# Designing a Minibinder for a Rice Bet v I-Type Protein, Mutation by Mutation

The target is a Bet v I/Major latex protein domain-containing protein from *Oryza*. The binder is a 71-residue minibinder built from three helices, with a short loop leading into the first.

Target sequence: MEYMRRFHRHEIGSNQCNSFIAKHVRAPLQNVWSLVRRFDQPQIYKPFVRKCVMRGNVETGSVREIIVQSGLPATRSIERLEFLDDNEYILRGKFIGGDHMLKVIDGQPGTVVIESFVVDIPEENTKEDICYFVENLLRCNLRTLADVSEESLASPC

Starting binder sequence: DDADKIIIDVEQYLIDLFAKLDGSEKKELLKAFDKFLEEIDDDKNYRESLSKFIEELRKIVEEFLREERRR

Structure prediction before any mutation:
């Protein structure tokens, strides 16, 4: 499978950064994808999400509203699903300051999840700090995804 | 203010909070984040490690907001 050719790539302006994170998950691809594709339920694996509200089906153009964990200021955010491909296992989401793409591939054994991103660097910030912070956010999400995927196998019916 | 609350995702929201911190606060938060990620990789006590990290984040943000209001 040519997952690398679908990596999010575009020209970087001087005030943007992009990178990617990969995580090996010890669970079958279909189990992992069944969680990643749930644009309507990001709280399954995103630890800073308490609840998601979305109307309608999960499809390109869908918009979800996120309620963040209590104790943080400003508790709502909105993201739009830009692309969902259940045959190639690709999901792309877009927000005001950037976008991100997840690709799920056969790990032989297990599954590899790759997430790439592009984000704007806010004023008075360095590319290094912002990129590192975002990488850690996404690394946290992917580790949670791996835990949930692997625990689902260990806890059958 | 109102525009920020209408159209951002959770990652953009967290990026915006981080970007407002000063250099020492940023380093403190990044260090806490690294520790959290190491803990969940090693000991598997995810719930406790997540709660500790969220509390550290809350403290850093509350102190930032408190200082911003004094100015």
């Amino acid at each position: 499978m040519e997952y690398m050719r679908r990596f999010h790539r575009h020209e970087i302006g001087s005030n943007q950064c992009n990178s990617f994170i990969a995580k090996h998950v010890r669970a079958p691809l279909q189990n992992v994808w069944s969680l990643v594709r749930r644009f309507d339920q990001p709280q399954i694996y995103k630890p800073f999400v308490r609840k998601c509200v979305m109307r309608g089906n999960v499809e390109t153009g869908s918009v979800r509203e996120i309620i963040v964990q209590s104790g943080l200021p400003a508790t709502r955010s909105i993201e739009r699903l830009e692309f969902l491909d259940d045959n190639e296992y690709i999901l792309r989401g877009k927000f005001i300051g950037g976008d991100h793409m997840l690709k799920v591939i056969d790990g032989q054994p297990g599954t590899v999840v790759i997430e790439s991103f592009v984000v704007d660097i806010p004023e008075e910030n360095t590319k290094e700090d912002i990129c590192y912070f975002v990488e850690n956010l996404l690394r946290c999400n992917l580790r949670t995804l791996a835990d949930v995927s692997e625990e689902s196998l260990a806890s059958p019916c | 203010d109102d525009a920020d609350k209408i159209i951002i995702d959770v990652e953009q929201y967290l990026i915006d909070l981080f970007a407002k911190l000063d250099g020492s606060e940023k380093k403190e938060l990044l260090k806490a984040f690294d520790k959290f990620l190491e803990e969940i990789d090693d000991d598997k006590n995810y719930r406790e490690s997540l709660s500790k990290f969220i509390e550290e984040l809350r403290k850093i943000v509350e102190e930032f907001l408190r200082e911003e209001r004094r100015r």

Everything here, structures and outcomes alike, is computed rather than measured: likely, but unverified.

## The site

The binder's first helix lies between two parts of the target. On one side are strands and loops, including K46, F48, S77–E79 and F95; on the other is a long helix carrying F133, L137 and C140. The binder's L14, I15 and F18 supply greasy contacts, while its E11 forms a salt bridge with the target's K46. Helix 2 runs along the target's helix, and helix 3 reaches from T144 to the loop around P47 and P73.

Each mutant below is compared with the incumbent, the best design so far.

## A19G + K26Q + Y46A

In the starting design, the binder's A19 rests on the target's P122 and its backbone hydrogen-bonds to N125. K26 also hydrogen-bonds to N125, and Y46 stacks against T144 while hydrogen-bonding to it.

The A19G + K26Q + Y46A mutant's affinity for the target is predicted to be lower than the incumbent's, so the starting design stays. None of the three new residues is placed with confidence. Y46A strips away an aromatic ring and its hydroxyl, which may contribute, but the mutations arrive together and can't be separated.

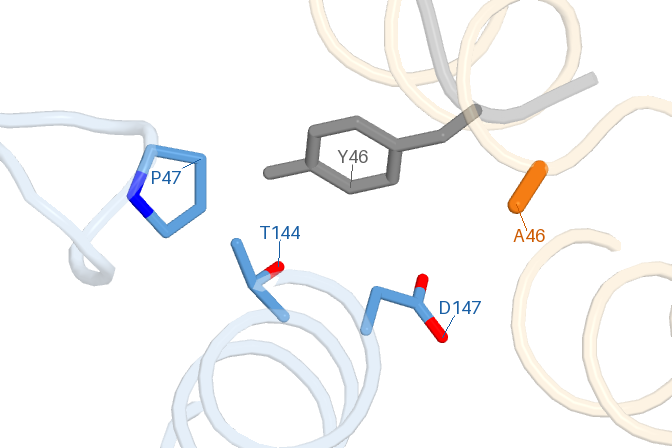
Y46A near the target's P47, T144 and D147, with the old side chain in gray, the new one in orange and the target's residues in blue. Only one of the repeated predictions is pictured each time, with dashes for its possible hydrogen bonds; the text goes by what most predictions agree on, which may be fewer bonds.

## I8Y + D9F + F36Y

I8 and D9 sit in the binder's leading loop, where both pair backbone-to-backbone with the target's I78. I8 also touches S77, and D9 lies against F95 and close to E79, a like charge. F36, on helix 2, presses on C140.

The combined change is predicted to hurt binding, and the incumbent stays. The model gives no reliable placement for the new side chains, so the contacts can't say which mutation matters.

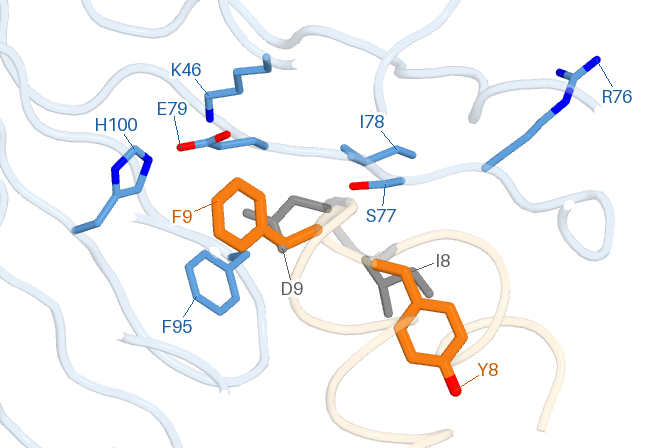
I8Y and D9F beside the target's K46, R76, S77, I78, E79, F95 and H100.

## V10E + I15A + A19V

All three positions are on helix 1. V10 covers the target's V49 and hydrogen-bonds to S77 through its backbone. I15 fills a greasy patch formed by V119, I130, F133 and V134. A19 has the P122 and N125 contacts described earlier.

Introducing V10E + I15A + A19V is predicted to decrease the binder's affinity for the target; the incumbent is unchanged. The new contacts are uncertain. A plausible reason is that V10E puts charge, and I15A leaves less bulk, where the target offers hydrophobic surface.

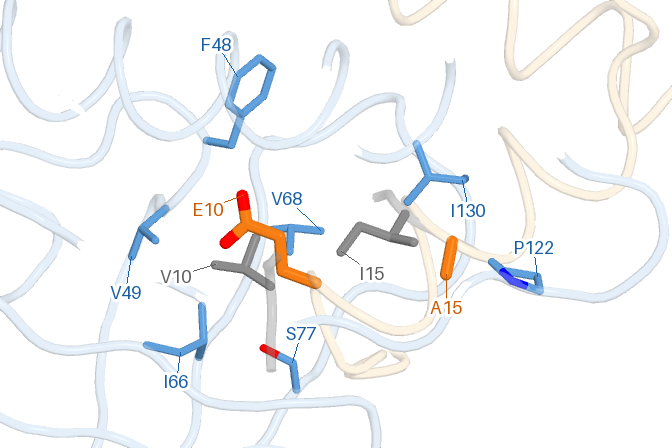
V10E and I15A, laid onto the earlier design's pose, near the target's F48, V49, I66, V68, S77, P122 and I130.

## L14I + L37V + R58F

L14 on helix 1 nestles among the target's F48, F133 and L137. L37 on helix 2 lies over N136 and R139. R58 on helix 3 packs against G71, and its side chain hydrogen-bonds to the backbone of S70.

Model output for L14I + L37V + R58F: impaired binding to the target. The incumbent stays, and the replacements have no dependable pose. R58F gives up a side chain that can hydrogen-bond, one possible cost among three.

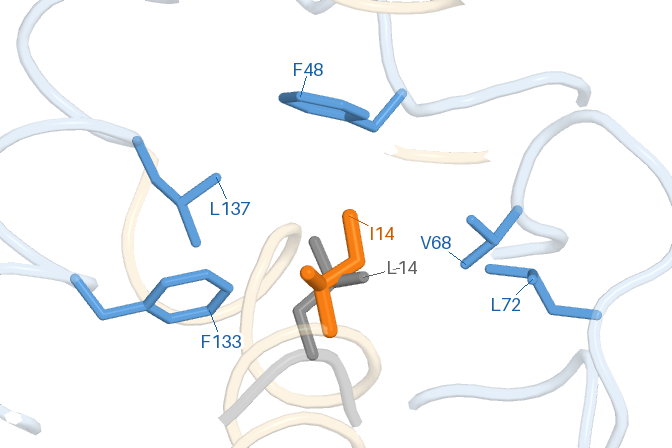
L14I near the target's F48, V68, L72, F133 and L137.

## Y46L + R58A + R69A

Y46 and R58 return with different replacements. Y46 contacts T144, and R58 contacts S70 and G71. R69, near the binder's end, has no steady target contact.

The triple mutant's affinity is estimated to be close to the incumbent's, which is kept. L46 and A58 only graze T144 and G71. Small gains elsewhere, such as L50 reaching the target's F48, may offset what is lost.

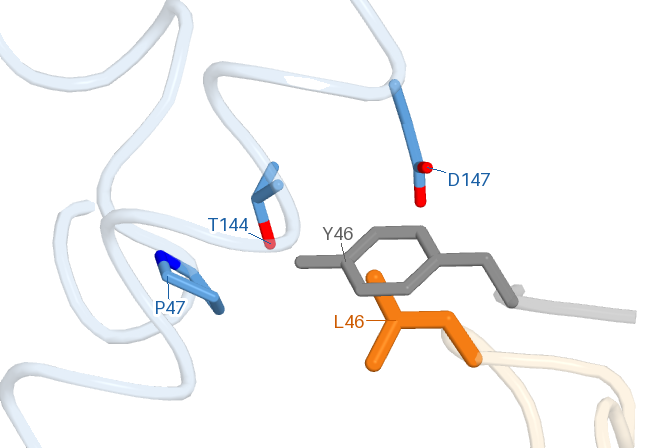
Y46L near the target's P47, T144 and D147.

## I15L

This single mutation tests the greasy patch on its own. I15 touches the target's V119, I130, F133 and V134.

The I15L change is predicted to be neutral for binding, and the incumbent stays. L15 keeps all four contacts, as might be expected when one branched hydrophobic side chain replaces another of the same size.

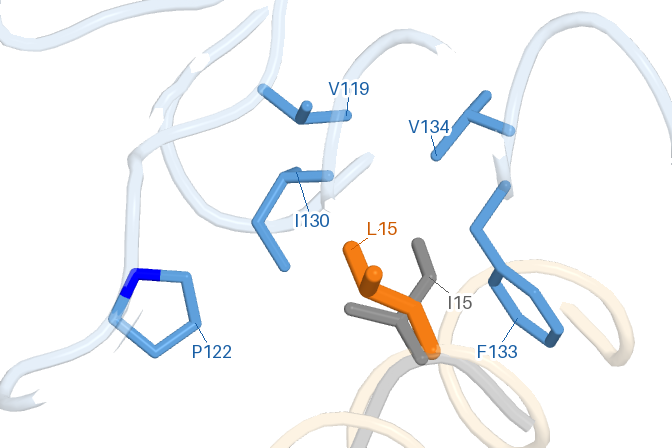
I15L among the target's V119, P122, I130, F133 and V134.

## D9N + F33H + F53K

D9 pairs with the target's I78 and lies near E79 and F95. F33, on helix 2, covers F133, N136, L137 and C140. F53, on helix 3, sits on F48.

Introducing D9N + F33H + F53K is predicted to decrease affinity, leaving the incumbent in place. The new poses are unclear. Two of the mutations swap phenylalanine for a more polar residue over largely hydrophobic surface, which probably doesn't help.

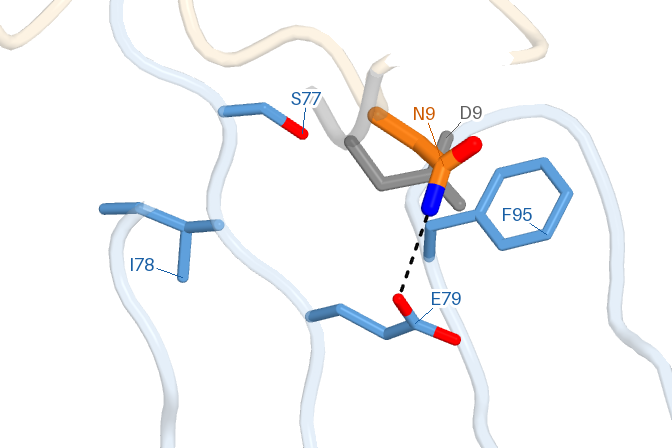
D9N near the target's S77, I78, E79 and F95.

## A3F + I8Y + I54K

A3, in the leading loop, has no steady contact with the target. I8 touches S77 and pairs with I78, while I54 on helix 3 packs against F48.

Model output for A3F + I8Y + I54K: improved binding to the target. This mutant becomes the incumbent. Y8 keeps the backbone pairing and adds F95, and K54 lies along P47 and Q69, its side chain hydrogen-bonding to Q69 and to the backbone of P47. F3 still finds no steady partner. A long, polar lysine plausibly suits this loop, though the gain belongs to the set.

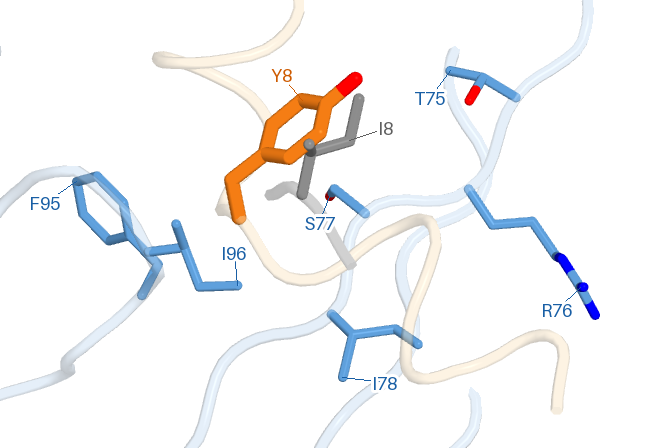
I8Y near the target's T75, R76, S77, I78, F95 and I96.

## I6D

In the new incumbent, I6 sits in the leading loop and only brushes the target's T75, R76 and I78.

The I6D mutant's affinity is estimated to be higher than the incumbent's, so it is carried forward. D6 itself touches even less, grazing I78 alone. Nearby, Q12 now packs on I96 and hydrogen-bonds to its backbone, although I15 loses its contact with V119. The direct contacts of D6 don't explain the gain.

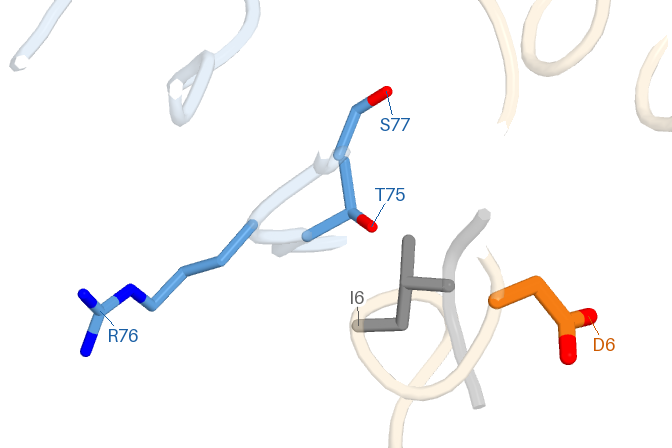
I6D near the target's T75, R76 and S77.

## I15M + L37W + R47W

I15 now packs on the target's F133 and V134. L37 lies over N136 and R139. R47, on helix 3, barely meets E151.

The I15M + L37W + R47W change is predicted to help binding by a large margin, and the mutant becomes the incumbent. M15 reaches V119, P122, I130 and V134. W37 hydrogen-bonds to N136 and packs on R139 and C140. W47 covers T144, D147 and V148 and hydrogen-bonds to E151. The likely reason is the extra surface covered by larger side chains, but credit is shared among them.

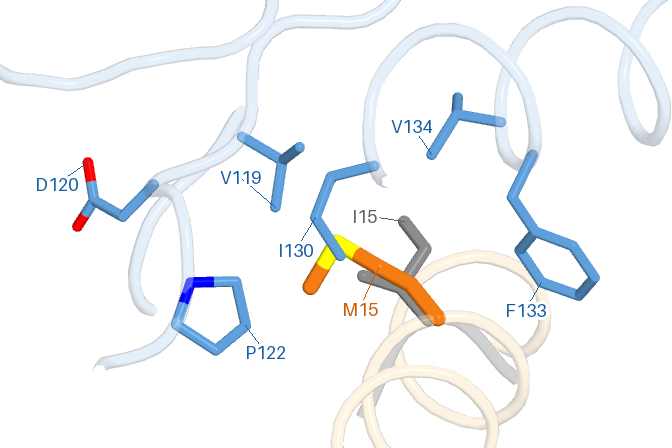
I15M among the target's V119, D120, P122, I130, F133 and V134.

## E11D + M15L + W37E

E11 forms a salt bridge with the target's K46, hydrogen-bonds to N141 and packs on H100 and L137, despite the like charges of E79 and E115 nearby. M15 and W37 have the contacts just described.

Introducing E11D + M15L + W37E is predicted to decrease affinity sharply, and the incumbent stays. No new side chain is confidently placed, so this mutant alone can't show where the loss begins.

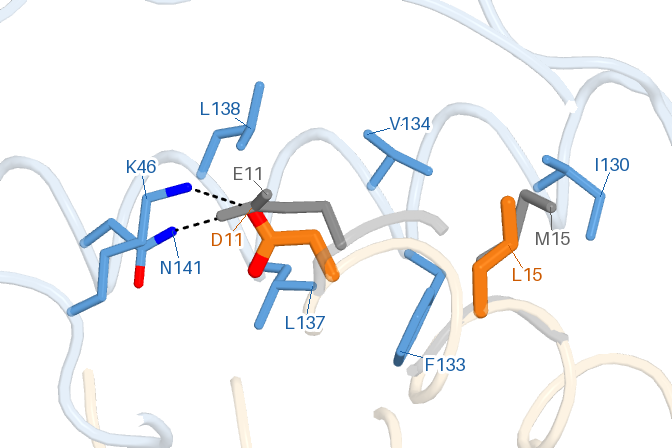
E11D and M15L near the target's K46, I130, F133, V134, L137, L138 and N141.

## W37E

Here one of those mutations stands alone. W37 hydrogen-bonds to the target's N136 and packs on R139 and C140.

Model output for W37E: strongly impaired binding to the target. The incumbent stays. E37 gains a salt bridge with R143 but loses the tryptophan's contacts. The new charge pair apparently doesn't make up for the lost aromatic bulk.

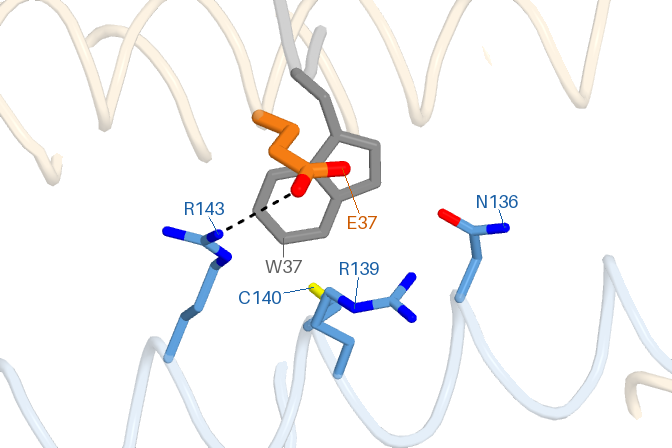
W37E near the target's N136, R139, C140 and R143.

## A19K + L30F + Y46L

A19 touches P122 and N125, and L30 on helix 2 covers the target's Y132 and F133. Y46 packs on R143 and T144, with its side chain hydrogen-bonding to T144 and to the backbone of C140.

The A19K + L30F + Y46L mutant's affinity is estimated to be far lower than the incumbent's, which is retained. K19 keeps A19's contacts and F30 adds D129. L46 still packs well but can't make the tyrosine's hydrogen bonds, a possible cost. Y46L was tolerated in an earlier combination, so the surrounding design may matter.

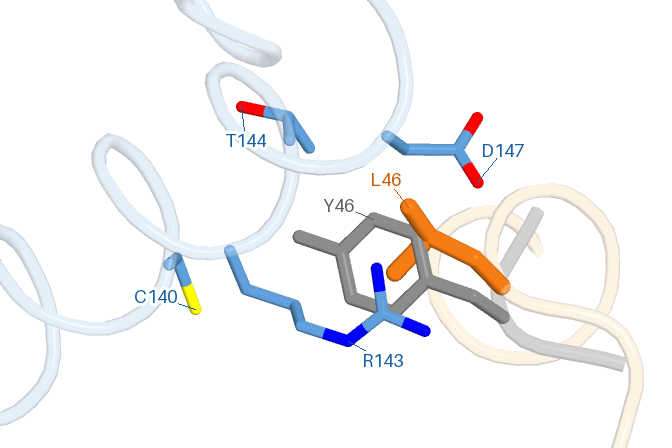
Y46L near the target's C140, R143, T144 and D147.

## E11D + D34E + F36Y

E11 bridges to K46, D34 on helix 2 packs on Y132 and hydrogen-bonds to it, and F36 presses on C140.

The combined change is predicted to hurt binding badly, and the incumbent stays. D11 keeps the salt bridge and the N141 hydrogen bond but loses H100 and L137. E34 keeps only its hydrogen bond, and Y36 still meets C140. The shorter D11 may reach less surface, but the three effects remain tangled.

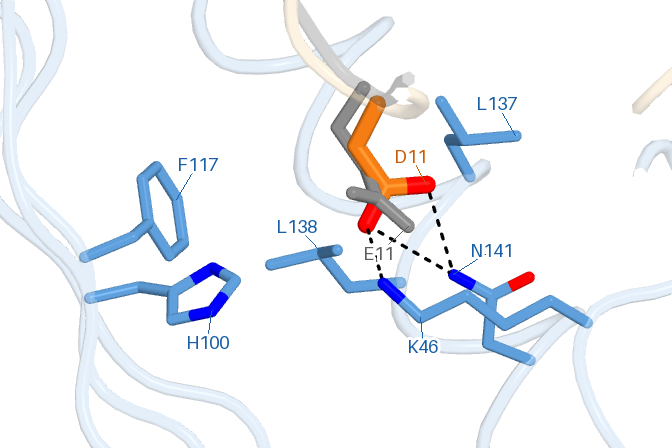
E11D near the target's K46, H100, F117, L137, L138 and N141.

## I7V + D9F + W37E

I7, in the leading loop, packs on the target's R80 and F95. D9 lies against E79 and F95 and hydrogen-bonds to H100. W37 is the helix 2 tryptophan.

Introducing I7V + D9F + W37E is predicted to decrease affinity greatly; the incumbent holds. V7 loses F95, while F9 finds a broad new set of neighbors, including F39, L91 and H100. E37 again bridges to R143. Since W37E alone is predicted to be very costly, it may account for much of this loss.

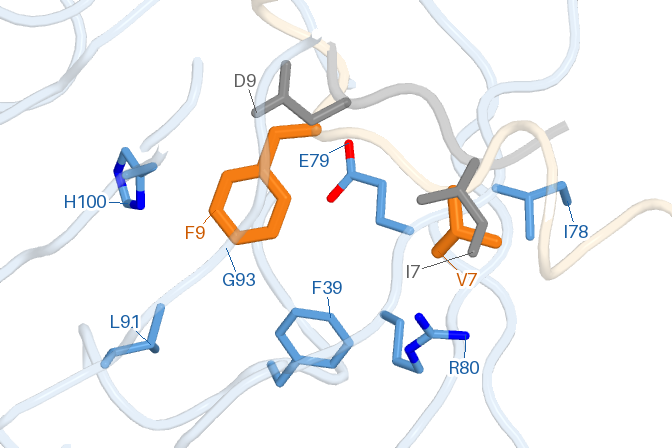
I7V and D9F near the target's F39, I78, E79, R80, L91, G93 and H100.

## F36Y

F36 packs on the target's C140. This mutation adds just a hydroxyl to the ring.

Model output for F36Y: strongly impaired binding to the target, so the incumbent stays. Y36 still packs on C140, but the binder's Y46 loses its hydrogen bond to that residue's backbone. The added hydroxyl finds no target partner, so its polarity may be a burden here; the contacts alone don't explain so large a drop.

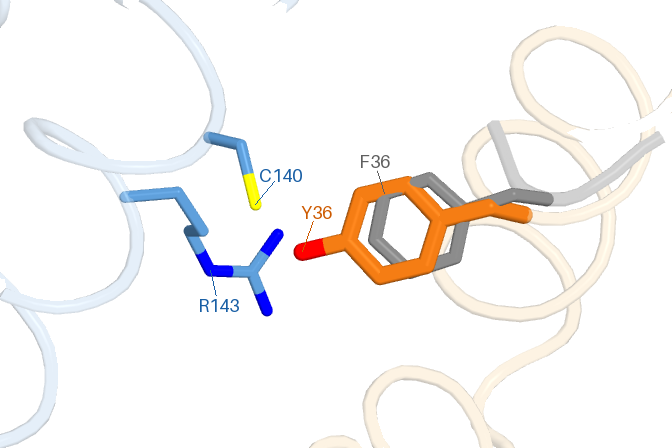
F36Y near the target's C140 and R143.

## D9R + Y13L + L30Q

D9 contacts E79, F95 and H100. Y13, on helix 1, packs on V68 and T75, and its side chain hydrogen-bonds to the backbone of P73. L30 covers Y132 and F133.

The mutant's affinity is predicted to be lower than the incumbent's, which stays. R9 gains a salt bridge with E115 but lies near the like-charged K46. L13 keeps only T75, and Q30 adds a hydrogen bond to D129. Losing the tyrosine's ring and hydroxyl is one possible cost, not an isolated one.

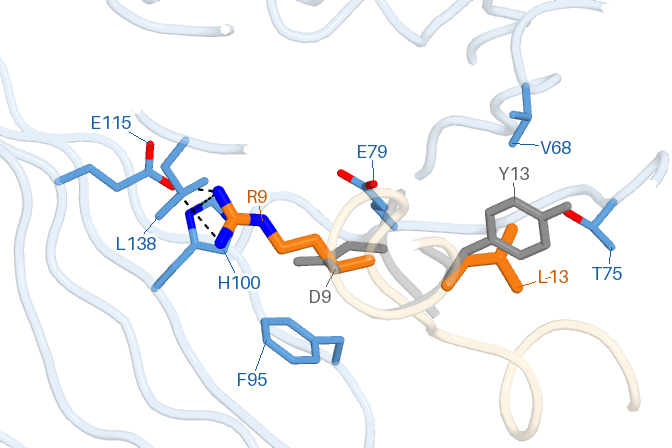
D9R and Y13L near the target's V68, T75, E79, F95, H100, E115 and L138.

## Y13R + L30I + L50M

Y13 and L30 have the contacts just described. L50, on helix 3, packs on the target's P47.

The Y13R + L30I + L50M change is predicted to be neutral for binding, and the incumbent remains. R13 loses the tyrosine's packing but hydrogen-bonds to the backbone of R76. I30 keeps Y132 but not F133, while M50 adds C140. These gains and losses may roughly cancel.

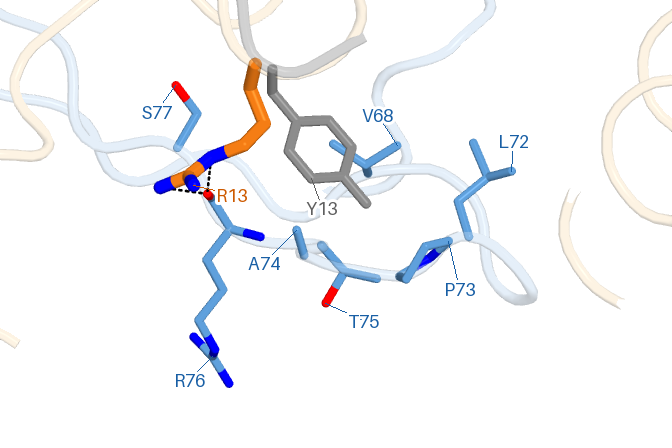
Y13R near the target's V68, L72, P73, A74, T75, R76 and S77.

## The final design

The overall best is the I15M + L37W + R47W mutant, which also carries A3F, I8Y, I54K and I6D. It is predicted to bind far better than the starting design, with a confidently modelled interface.

Final binder sequence: DDFDKDIYDVEQYLMDLFAKLDGSEKKELLKAFDKFWEEIDDDKNYWESLSKFKEELRKIVEEFLREERRR

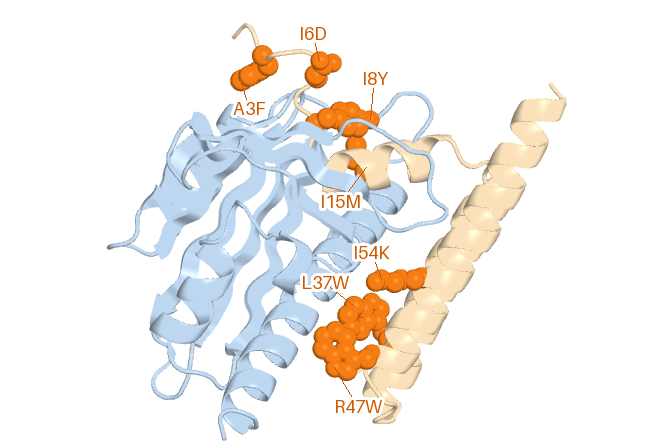
The whole final complex, with the target in pale blue, the binder in pale orange and the side chains that differ from the start as orange spheres.

## What this target wants from a binder

The predictions favor broad, greasy contact along the target's long helix. The clearest lesson comes from binder position 37, facing N136, R139 and C140: it wants a large aromatic, and replacing tryptophan with glutamate is very costly even with a new salt bridge. Position 36, against C140, wants phenylalanine, since tyrosine alone is heavily penalized.

Position 15 wants a sizable hydrophobic side chain for the patch around V119, I130 and V134. Leucine matches isoleucine there, and methionine belongs to the strongest combination; alanine appears only in a weaker one. Tryptophan at 47 shares in that same gain, covering T144, D147 and V148.

Polar groups look most useful at the edges. Lysine at 54, along P47 and Q69, comes with an improved set, and aspartate at 6 helps by itself, for reasons the contacts don't reveal. Glutamate at 11 pairs with K46, and both mutants that shorten it fare much worse, but each also carries a mutation that is harmful alone.

Other positions call for caution. Every tested change at 9 and 19 sits in a losing combination, so keeping aspartate and alanine is the safer choice, not a proven need. Positions 13, 30 and 46 tolerate some replacements in some combinations. Above all, the predictions advise against trading aromatic bulk for charge, or adding an unpartnered hydroxyl, where helix 2 meets the target's helix.